Side-chain changes in a nanobody against GemA

Target, the regulatory protein GemA from Acetobacteraceae: MMADNRKGRYAKLSIARKELCLDEDAFRDRLERETGKRSMRQMSIAELDKVLDGFKKDGFRPARRPAVSSRPEVRKVFALWKELAPALRSGGTRESLRAFVKRMVGVDDPNFLSGSQAGVVIEALKAWEKRIHE

Starting nanobody, numbered sequentially along the chain: DVQLVESGGGLVQAGGSLRLSCAASGFTEDTLFMYWGRQAPGKGREWVSGIFLANGLIAYASSVKGRFTISRDNAKNTLYLQMNNLKPEDTALYYCARMKISGRDPFFDFYWGQGTQVTVSS

Modelled complex:
């Protein structure tokens, strides 16, 4: 079998992590959820493909997009979280946002939200903002 | 004060359908979001589908999109999950949950029921 097939899959996963702005823990949590393994080196080719498929369904495009491209609905989630930060006991950290998103729609990081999942998160954050405004 | 009681589970052959119900009783005015989750044997809890009550906005997990449909009957305070084209991988304890904004500190509370078992044979 061709060893370059693994290296190509590693490269695509590394690009997906960077494009989706995932920190190490968020990336490893996603790998574990999909395969039961936290390291790409522990995965079979089939497991690597499963993870790549999952990223594609979450909006990752393997055709090496610029790092600055991002989905407006995901940017809205981060913006709303930042607006809430002064009122949050957690101080509005990325980790607390990930925990909220995971509890809300079962997704490990805001960058993995589908369009409809992002819509639900946005509406929840807007409802929260209304309760604390003024 | 809110009780969530799931029903409609059972044994079904692959390719079949089931409709789950979640009856909510008690004071539900502060509920923001309701959802279905599931837990397969030996696995963690998996989010399945949810609905934002104020405007009916719906989201699905990718594993069930196109096969499952969430809906709700406002008059009966009941959440439904229509599950079509069931697969053995859908075998799990299915539970409904609600989320509310609570207190003066802005945080969310989550509550869930005991669940109803769905078993899909091949």
């Amino acid at each position: 079998m061709m060893a370059d097939n693994r290296k190509g899959r590693y490269a695509k996963l590394s690009i997906a992590r960077k494009e989706l702005c995932l920190d190490e823990d968020a990336f490893r949590d996603r790998l574990e959820r999909e395969t039961g393994k936290r390291s790409m080196r522990q995965m079979s080719i089939a497991e690597l493909d499963k993870v790549l498929d999952g990223f594609k369904k979450d909006g990752f495009r393997p055709a090496r997009r610029p790092a600055v491209s991002s989905r407006p609905e995901v940017r809205k989630v981060f913006a709303l979280w930042k607006e809430l930060a002064p009122a949050l006991r957690s101080g509005g950290t990325r980790e607390s946002l990930r925990a909220f998103v995971k509890r809300m729609v079962g997704v490990d990081d805001p960058n993995f939200l589908s369009g409809s999942q992002a819509g639900v998160v946005i509406e929840a954050l807007k409802a929260w903002e209304k309760r604390i405004h003024e | 004060d809110v009780q969530l009681v799931e029903s409609g589970g059972g044994l079904v052959q692959a390719g079949g359908s089931l409709r789950l119900s979640c009856a909510a009783s008690g004071f539900t005015e502060d509920t923001l979001f309701m959802y279905w989750g599931r837990q397969a044997p030996g696995k963690g809890r998996e989010w399945v589908s949810g609905i934002f009550l104020a405007n009916g906005l719906i989201a699905y997990a990718s594993s069930v999109k196109g096969r499952f449909t969430i809906s709700r009957d406002n008059a009966k305070n009941t959440l439904y999950l229509q599950m079509n084209n069931l697969k053995p991988e859908d075998t799990a304890l299915y539970y409904c949950a609600r989320m509310k904004i609570s207190g003066r500190d802005p945080f969310f509370d989550f509550y869930w029921g005991q669940g109803t078992q769905v078993t899909v044979s091949s």

Nothing here was measured at the bench; all structures and outcomes are computed predictions.

Step 1. F52V changed a CDR2 phenylalanine that lay against E123 and A124 on a target helix. Predicted affinity increased greatly, and the variant became the current lead. V52 met target V120 and E123, while binder L32, W47 and A59 gained contacts with target W128, Q117 and V120, respectively. Binder M99 left target M104. The smaller side chain probably let its neighbors settle closer to the helix.

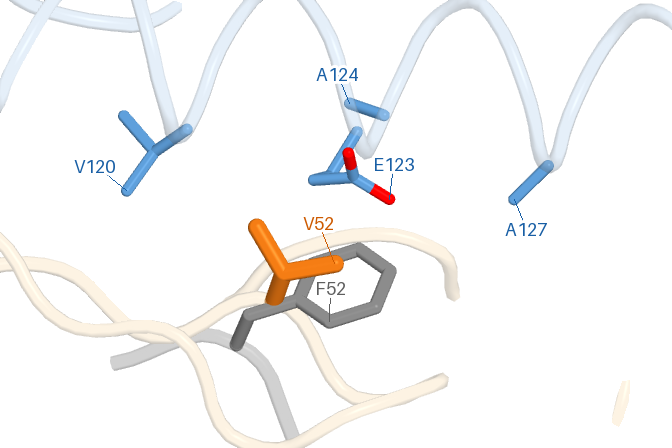
F52V beside target V120, E123, A124 and A127, with the old side chain gray, the new one orange and target residues blue. The close-ups each come from a single predicted structure, whose polar contacts are dashed; the text counts only contacts that most of the models share.

Step 2. R104E reversed the charge of a CDR3 arginine that touched target loop residue R89 and shared a backbone hydrogen bond with it. The variant was predicted to bind worse and was dropped. E104 had no lasting target contact. Although glutamate might seem suited to a nearby arginine, the original side chain may have been holding the two backbones together.

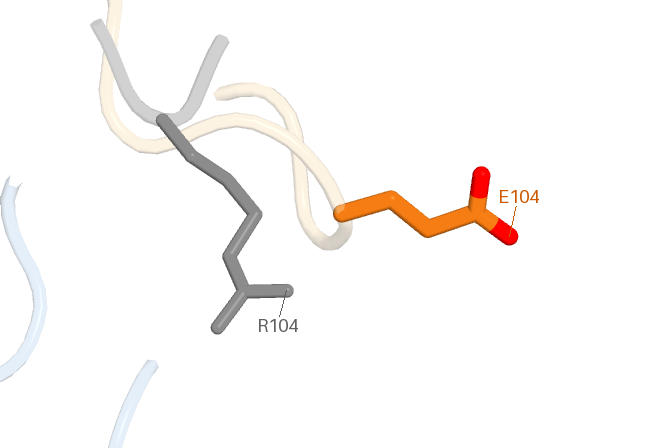
R104E, with the old binder overlaid on the new pose and no target residue near enough to draw.

Step 3. F33Y added a hydroxyl to a CDR1 ring that rested on target M104 and V120. The change was computed to be favorable and joined the current lead. Y33 kept both contacts and hydrogen-bonded to the backbone of target M104, while binder F110 reached target F100. Tyrosine likely supplied a polar anchor without disturbing the hydrophobic fit.

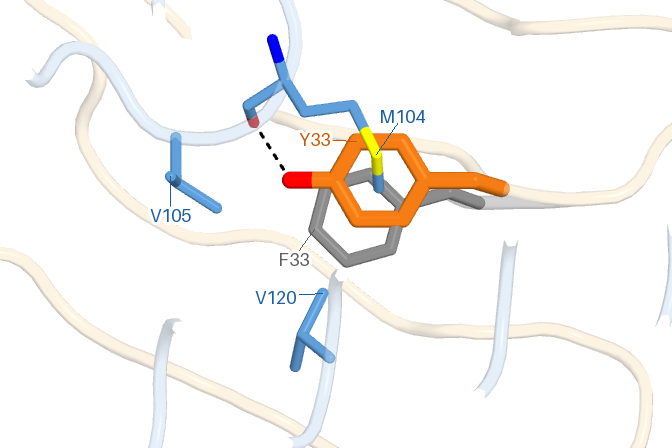
F33Y with target M104, V105 and V120.

Step 4. G103V put a branched side chain on a CDR3 glycine that had no stable target contact. Predicted affinity stayed about level, so the current lead was retained. V103 only grazed target I132, probably burying too little surface to matter.

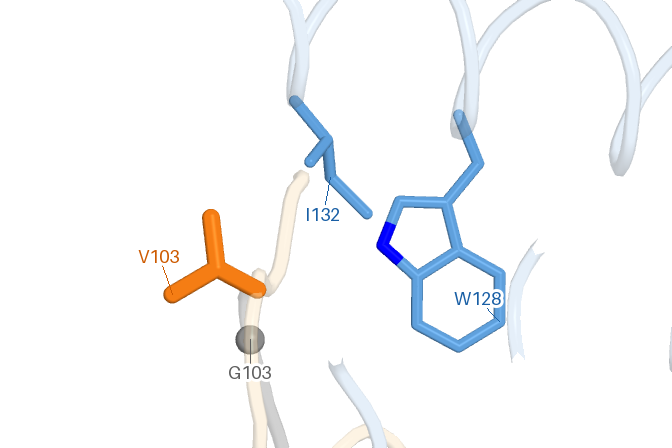
G103V near target W128 and I132, with the old binder overlaid on the new pose.

Step 5. S102R placed a long, positive side chain at a CDR3 position that did not engage the target. It was predicted to be harmless but no help, and was not kept. R102 found no partner either. Elsewhere, binder D109 formed a salt bridge with target R103 and binder F110 lost target F100, effects that may have offset each other.

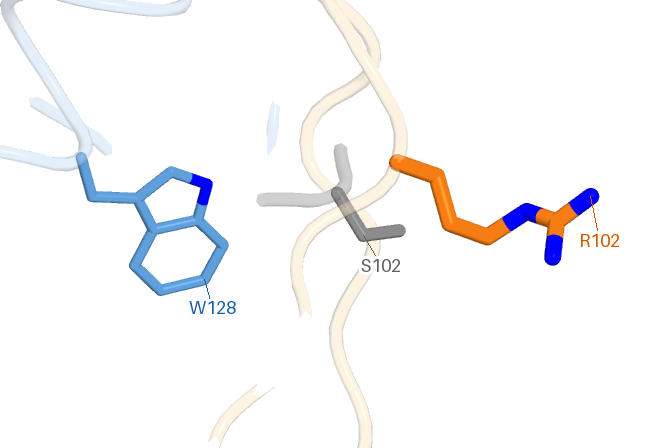
S102R with target W128.

Step 6. Y33M in CDR1 was combined with D105T in CDR3. Y33 had hydrogen-bonded to target M104 and contacted both it and V120, while D105 had touched target R89. The pair was predicted to be very harmful and was discarded. The pose shifted, M33 kept only its packing against M104, and T105 lost R89. Removing the ring and its hydrogen bond was a plausible cause, but this step could not separate the two changes.

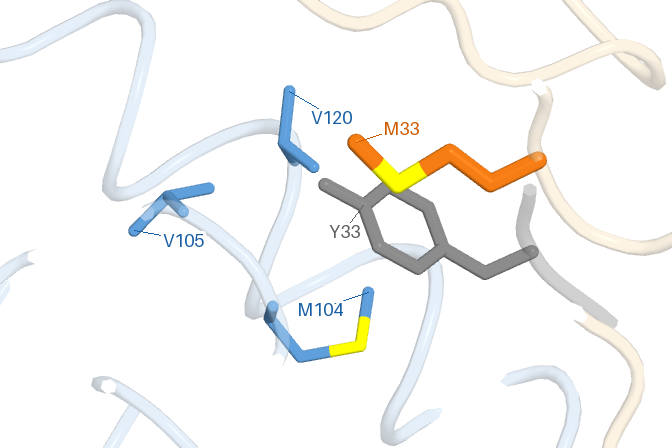
Y33M with target M104, V105 and V120.

Step 7. D105S removed the charge from the CDR3 aspartate lying against target R89. The computed effect was neutral, and the current lead stood. S105 merely brushed target W128, and binder F110 lost target F100. The contact between the aspartate and R89 therefore seemed dispensable, despite their opposite charges.

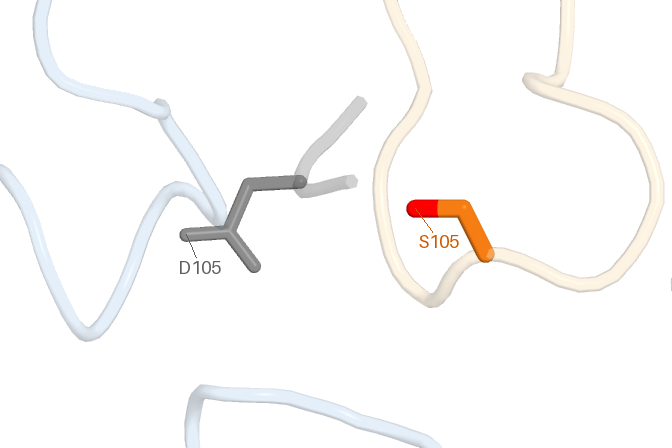
D105S, with the old binder superposed on the new pose and no target residue within drawing range.

Step 8. S102M offered a flexible hydrophobic side chain in place of the CDR3 serine, which had no steady partner. Predicted affinity hardly moved, and serine stayed. M102 also remained off the target. As in step 5, binder D109 gained target R103 while binder F110 lost target F100, suggesting that this exchange did not depend on the charge at position 102.

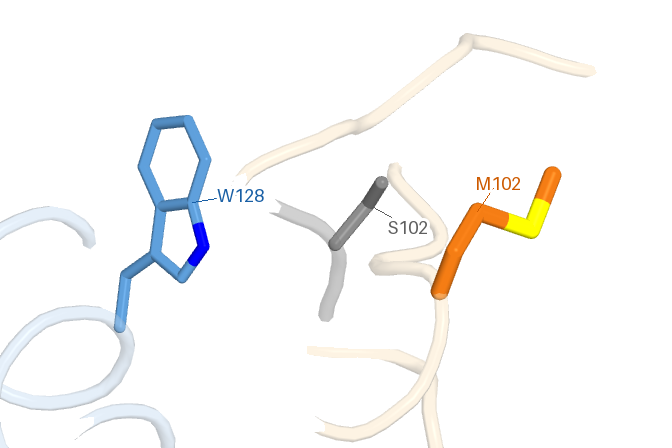
S102M with target W128.

Step 9. Y33W enlarged the CDR1 ring that sat on target M104 and V120 and bonded to the M104 backbone. Predicted affinity decreased sharply, and the change was rejected. W33 preserved those interactions and added target V105, but binder L57 and F110 lost target G119 and F100, respectively. The local contacts did not explain the decline; the larger indole may have disturbed the fit elsewhere.

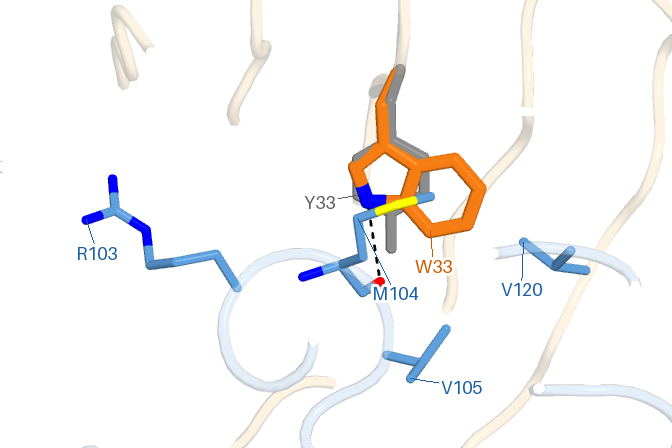
Y33W among target R103, M104, V105 and V120, with the old binder overlaid on the new pose.

Step 10. Y33V and N55K replaced the CDR1 tyrosine, which engaged target M104 and V120, and a CDR2 asparagine that just reached target E123. This variant was predicted to bind much worse and was set aside. V33 touched only M104, without the hydrogen bond, and K55 lay against E123. The binder shifted, losing contacts with target Q117, G119 and W128. Valine was probably too short to stand in for tyrosine, though lysine could also have contributed.

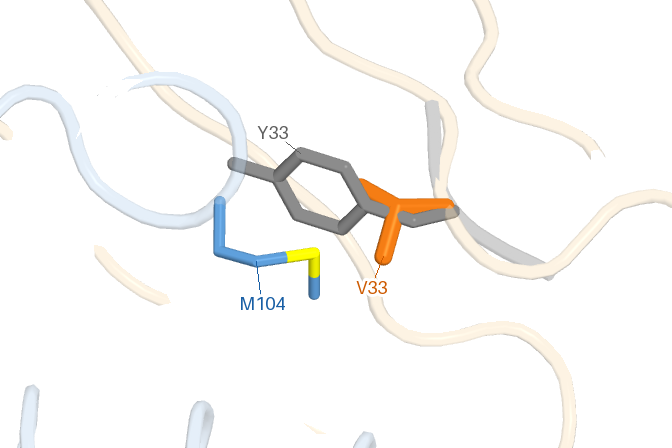
Y33V beside target M104, with the old binder superposed on the new pose.

Step 11. A54M lengthened a CDR2 alanine that made no consistent target contact. The change was predicted to be harmless, without clear benefit, and was not adopted. M54 reached target A127, and CDR3 gained contacts with target R89, A99 and R103. Why these additions brought no predicted gain was not evident from the contacts.

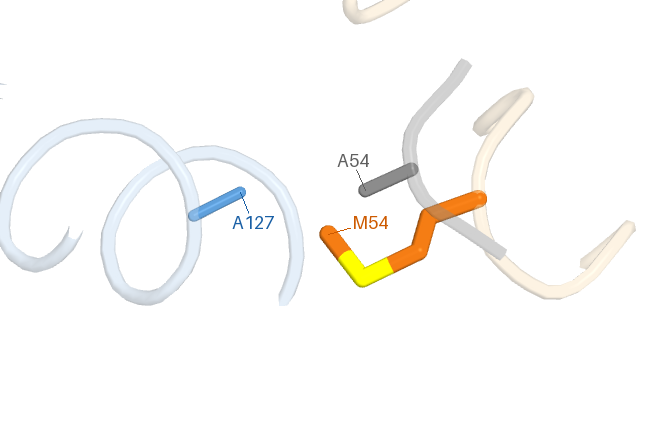
A54M with target A127.

Step 12. G103V and P106G were made together in CDR3, where G103 had no regular partner and P106 rested on target F100. The pair was predicted to be helpful, and both entered the current lead. V103 packed against target R131 and I132, and G106 formed a backbone-to-backbone hydrogen bond with target R89. Target R103 gained packing from binder F108 and a salt bridge from binder D109, while binder F110 lost target F100. Since G103V alone had been neutral, replacing rigid proline with glycine probably let the loop rearrange; whether valine was also needed remained untested.

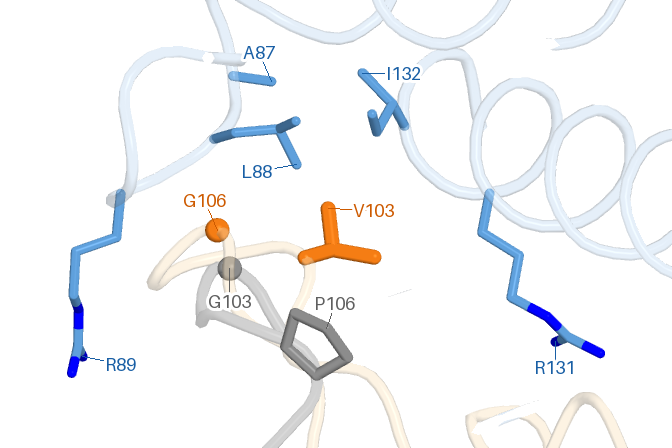
P106G and G103V with target A87, L88, R89, R131 and I132, the old binder overlaid on the new pose.

Step 13. L32I in CDR1 accompanied F108Y in CDR3. L32 had contacted target A127 and W128, and F108 had contacted target F100, R103 and W128. Predicted affinity was essentially unchanged, and neither was kept. I32 traded W128 for target A124, while Y108 retained the ring contacts and hydrogen-bonded to the F100 backbone. That bond may only have repaid the cost of taking a hydroxyl out of water, or the two changes may have cancelled.

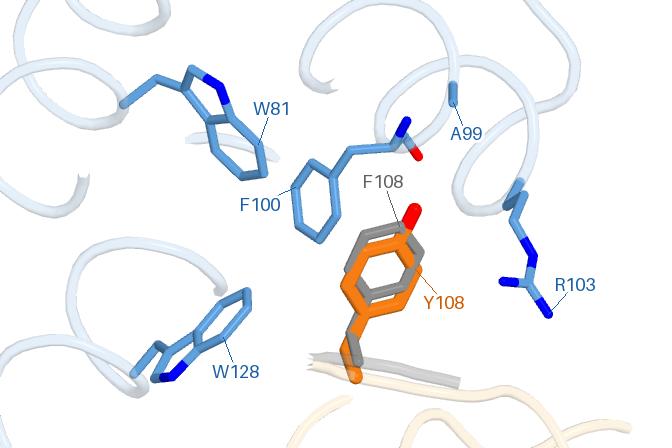
F108Y with target W81, A99, F100, R103 and W128.

Step 14. Y33D substituted a short acid for the CDR1 tyrosine that spanned target M104 and V120. It was computed to be strongly unfavorable, and tyrosine stayed. D33 still touched M104 but lost V120 and the backbone hydrogen bond; binder A59 also lost V120. This single change showed the sensitivity of the position, probably because a carboxylate neither filled the space nor suited the hydrophobic surroundings.

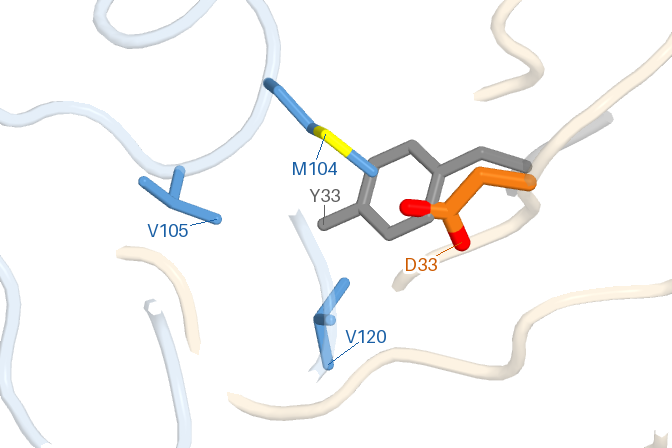
Y33D with target M104, V105 and V120.

Step 15. L32I was paired with F107T, altering the CDR1 leucine on target A127 and W128 and a CDR3 phenylalanine on target R89. Together they were predicted to be harmless, with no gain to carry forward. I32 again contacted target A124 and A127, and T107 still reached R89, which apparently did not require an aromatic partner.

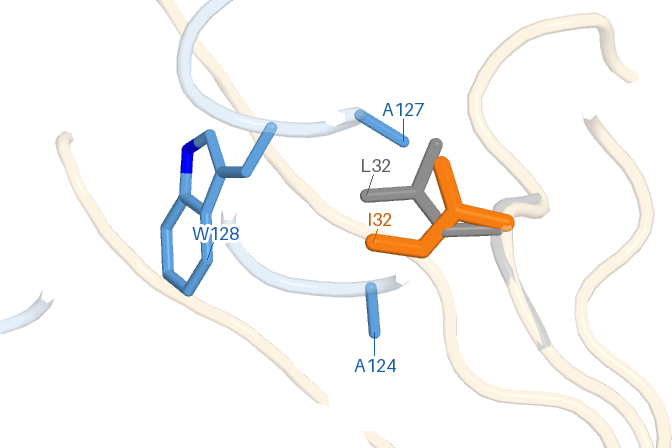
L32I with target A124, A127 and W128, the old binder superposed on the new pose.

Step 16. F107D exchanged the CDR3 ring lying against target R89 for a negative side chain. The variant was predicted to bind about as well as the current lead and did not replace it. D107 formed a salt bridge with R89. The charge attraction may simply have balanced the lost packing and the cost of shedding water.

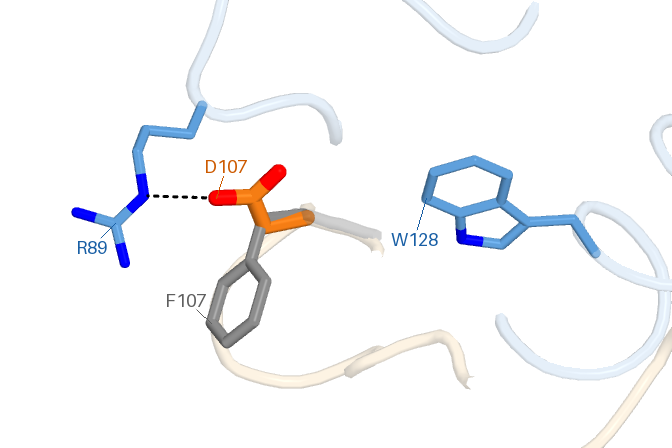
F107D with target R89 and W128.

Step 17. Y33V in CDR1 came with F110W in CDR3. Y33 had engaged target M104 and V120, and F110 had rested on target R103 and M104. Predicted affinity decreased steeply, leaving the current lead in place. V33 retained only packing against M104, W110 retained only R103, and binder W47 lost target Q117. The result resembled the other replacements of Y33, although a cost from the larger W110 could not be excluded.

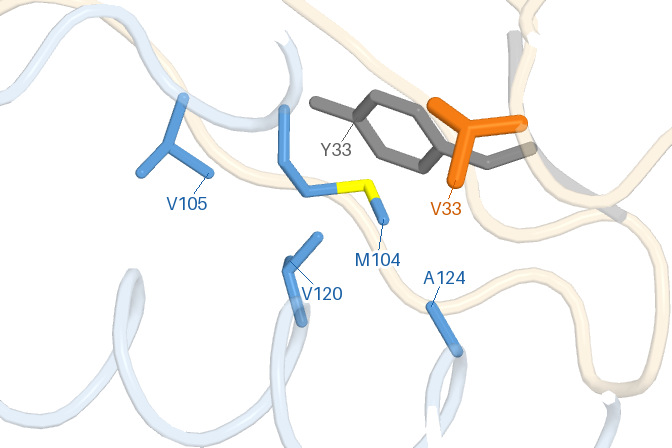
Y33V with target M104, V105, V120 and A124.

The best design overall came from step 12 and carried F33Y, F52V, G103V and P106G. It was predicted to bind far better than the starting nanobody, with a confidently modelled interface.

Final sequence: DVQLVESGGGLVQAGGSLRLSCAASGFTEDTLYMYWGRQAPGKGREWVSGIVLANGLIAYASSVKGRFTISRDNAKNTLYLQMNNLKPEDTALYYCARMKISVRDGFFDFYWGQGTQVTVSS

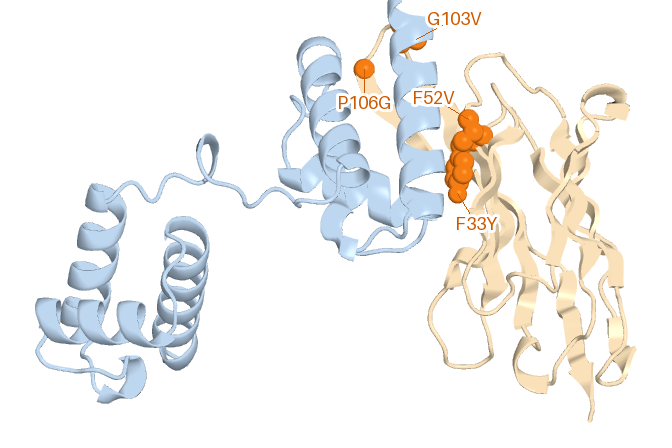
The final complex, with the target pale blue, the binder pale orange and side chains that differ from the start shown as orange spheres.

Against GemA, the predictions favored covering the hydrophobic surface around target M104 and V120 with closely fitting side chains. Tyrosine did best at binder position 33, combining ring packing with a hydrogen bond to the M104 backbone, which framework W47 also bonded to. At binder position 52, compact valine was strongly preferred to phenylalanine, alongside binder L57 and A59 on the same target helix.

In CDR3, the predictions favored glycine at 106 together with valine at 103, reaching the target R89 backbone and target R131 and I132, respectively. Binder F108 and F110 supplied aromatic packing around target R103, and binder D109 paired with its charge. Binder positions 32, 54, 102, 105 and 107 tolerated the substitutions tried without benefit.

The predictions argued against tryptophan or aspartate at binder position 33, probably methionine and valine there too, and glutamate at binder position 104. An added contact, hydrogen bond or salt bridge did not reliably raise predicted affinity.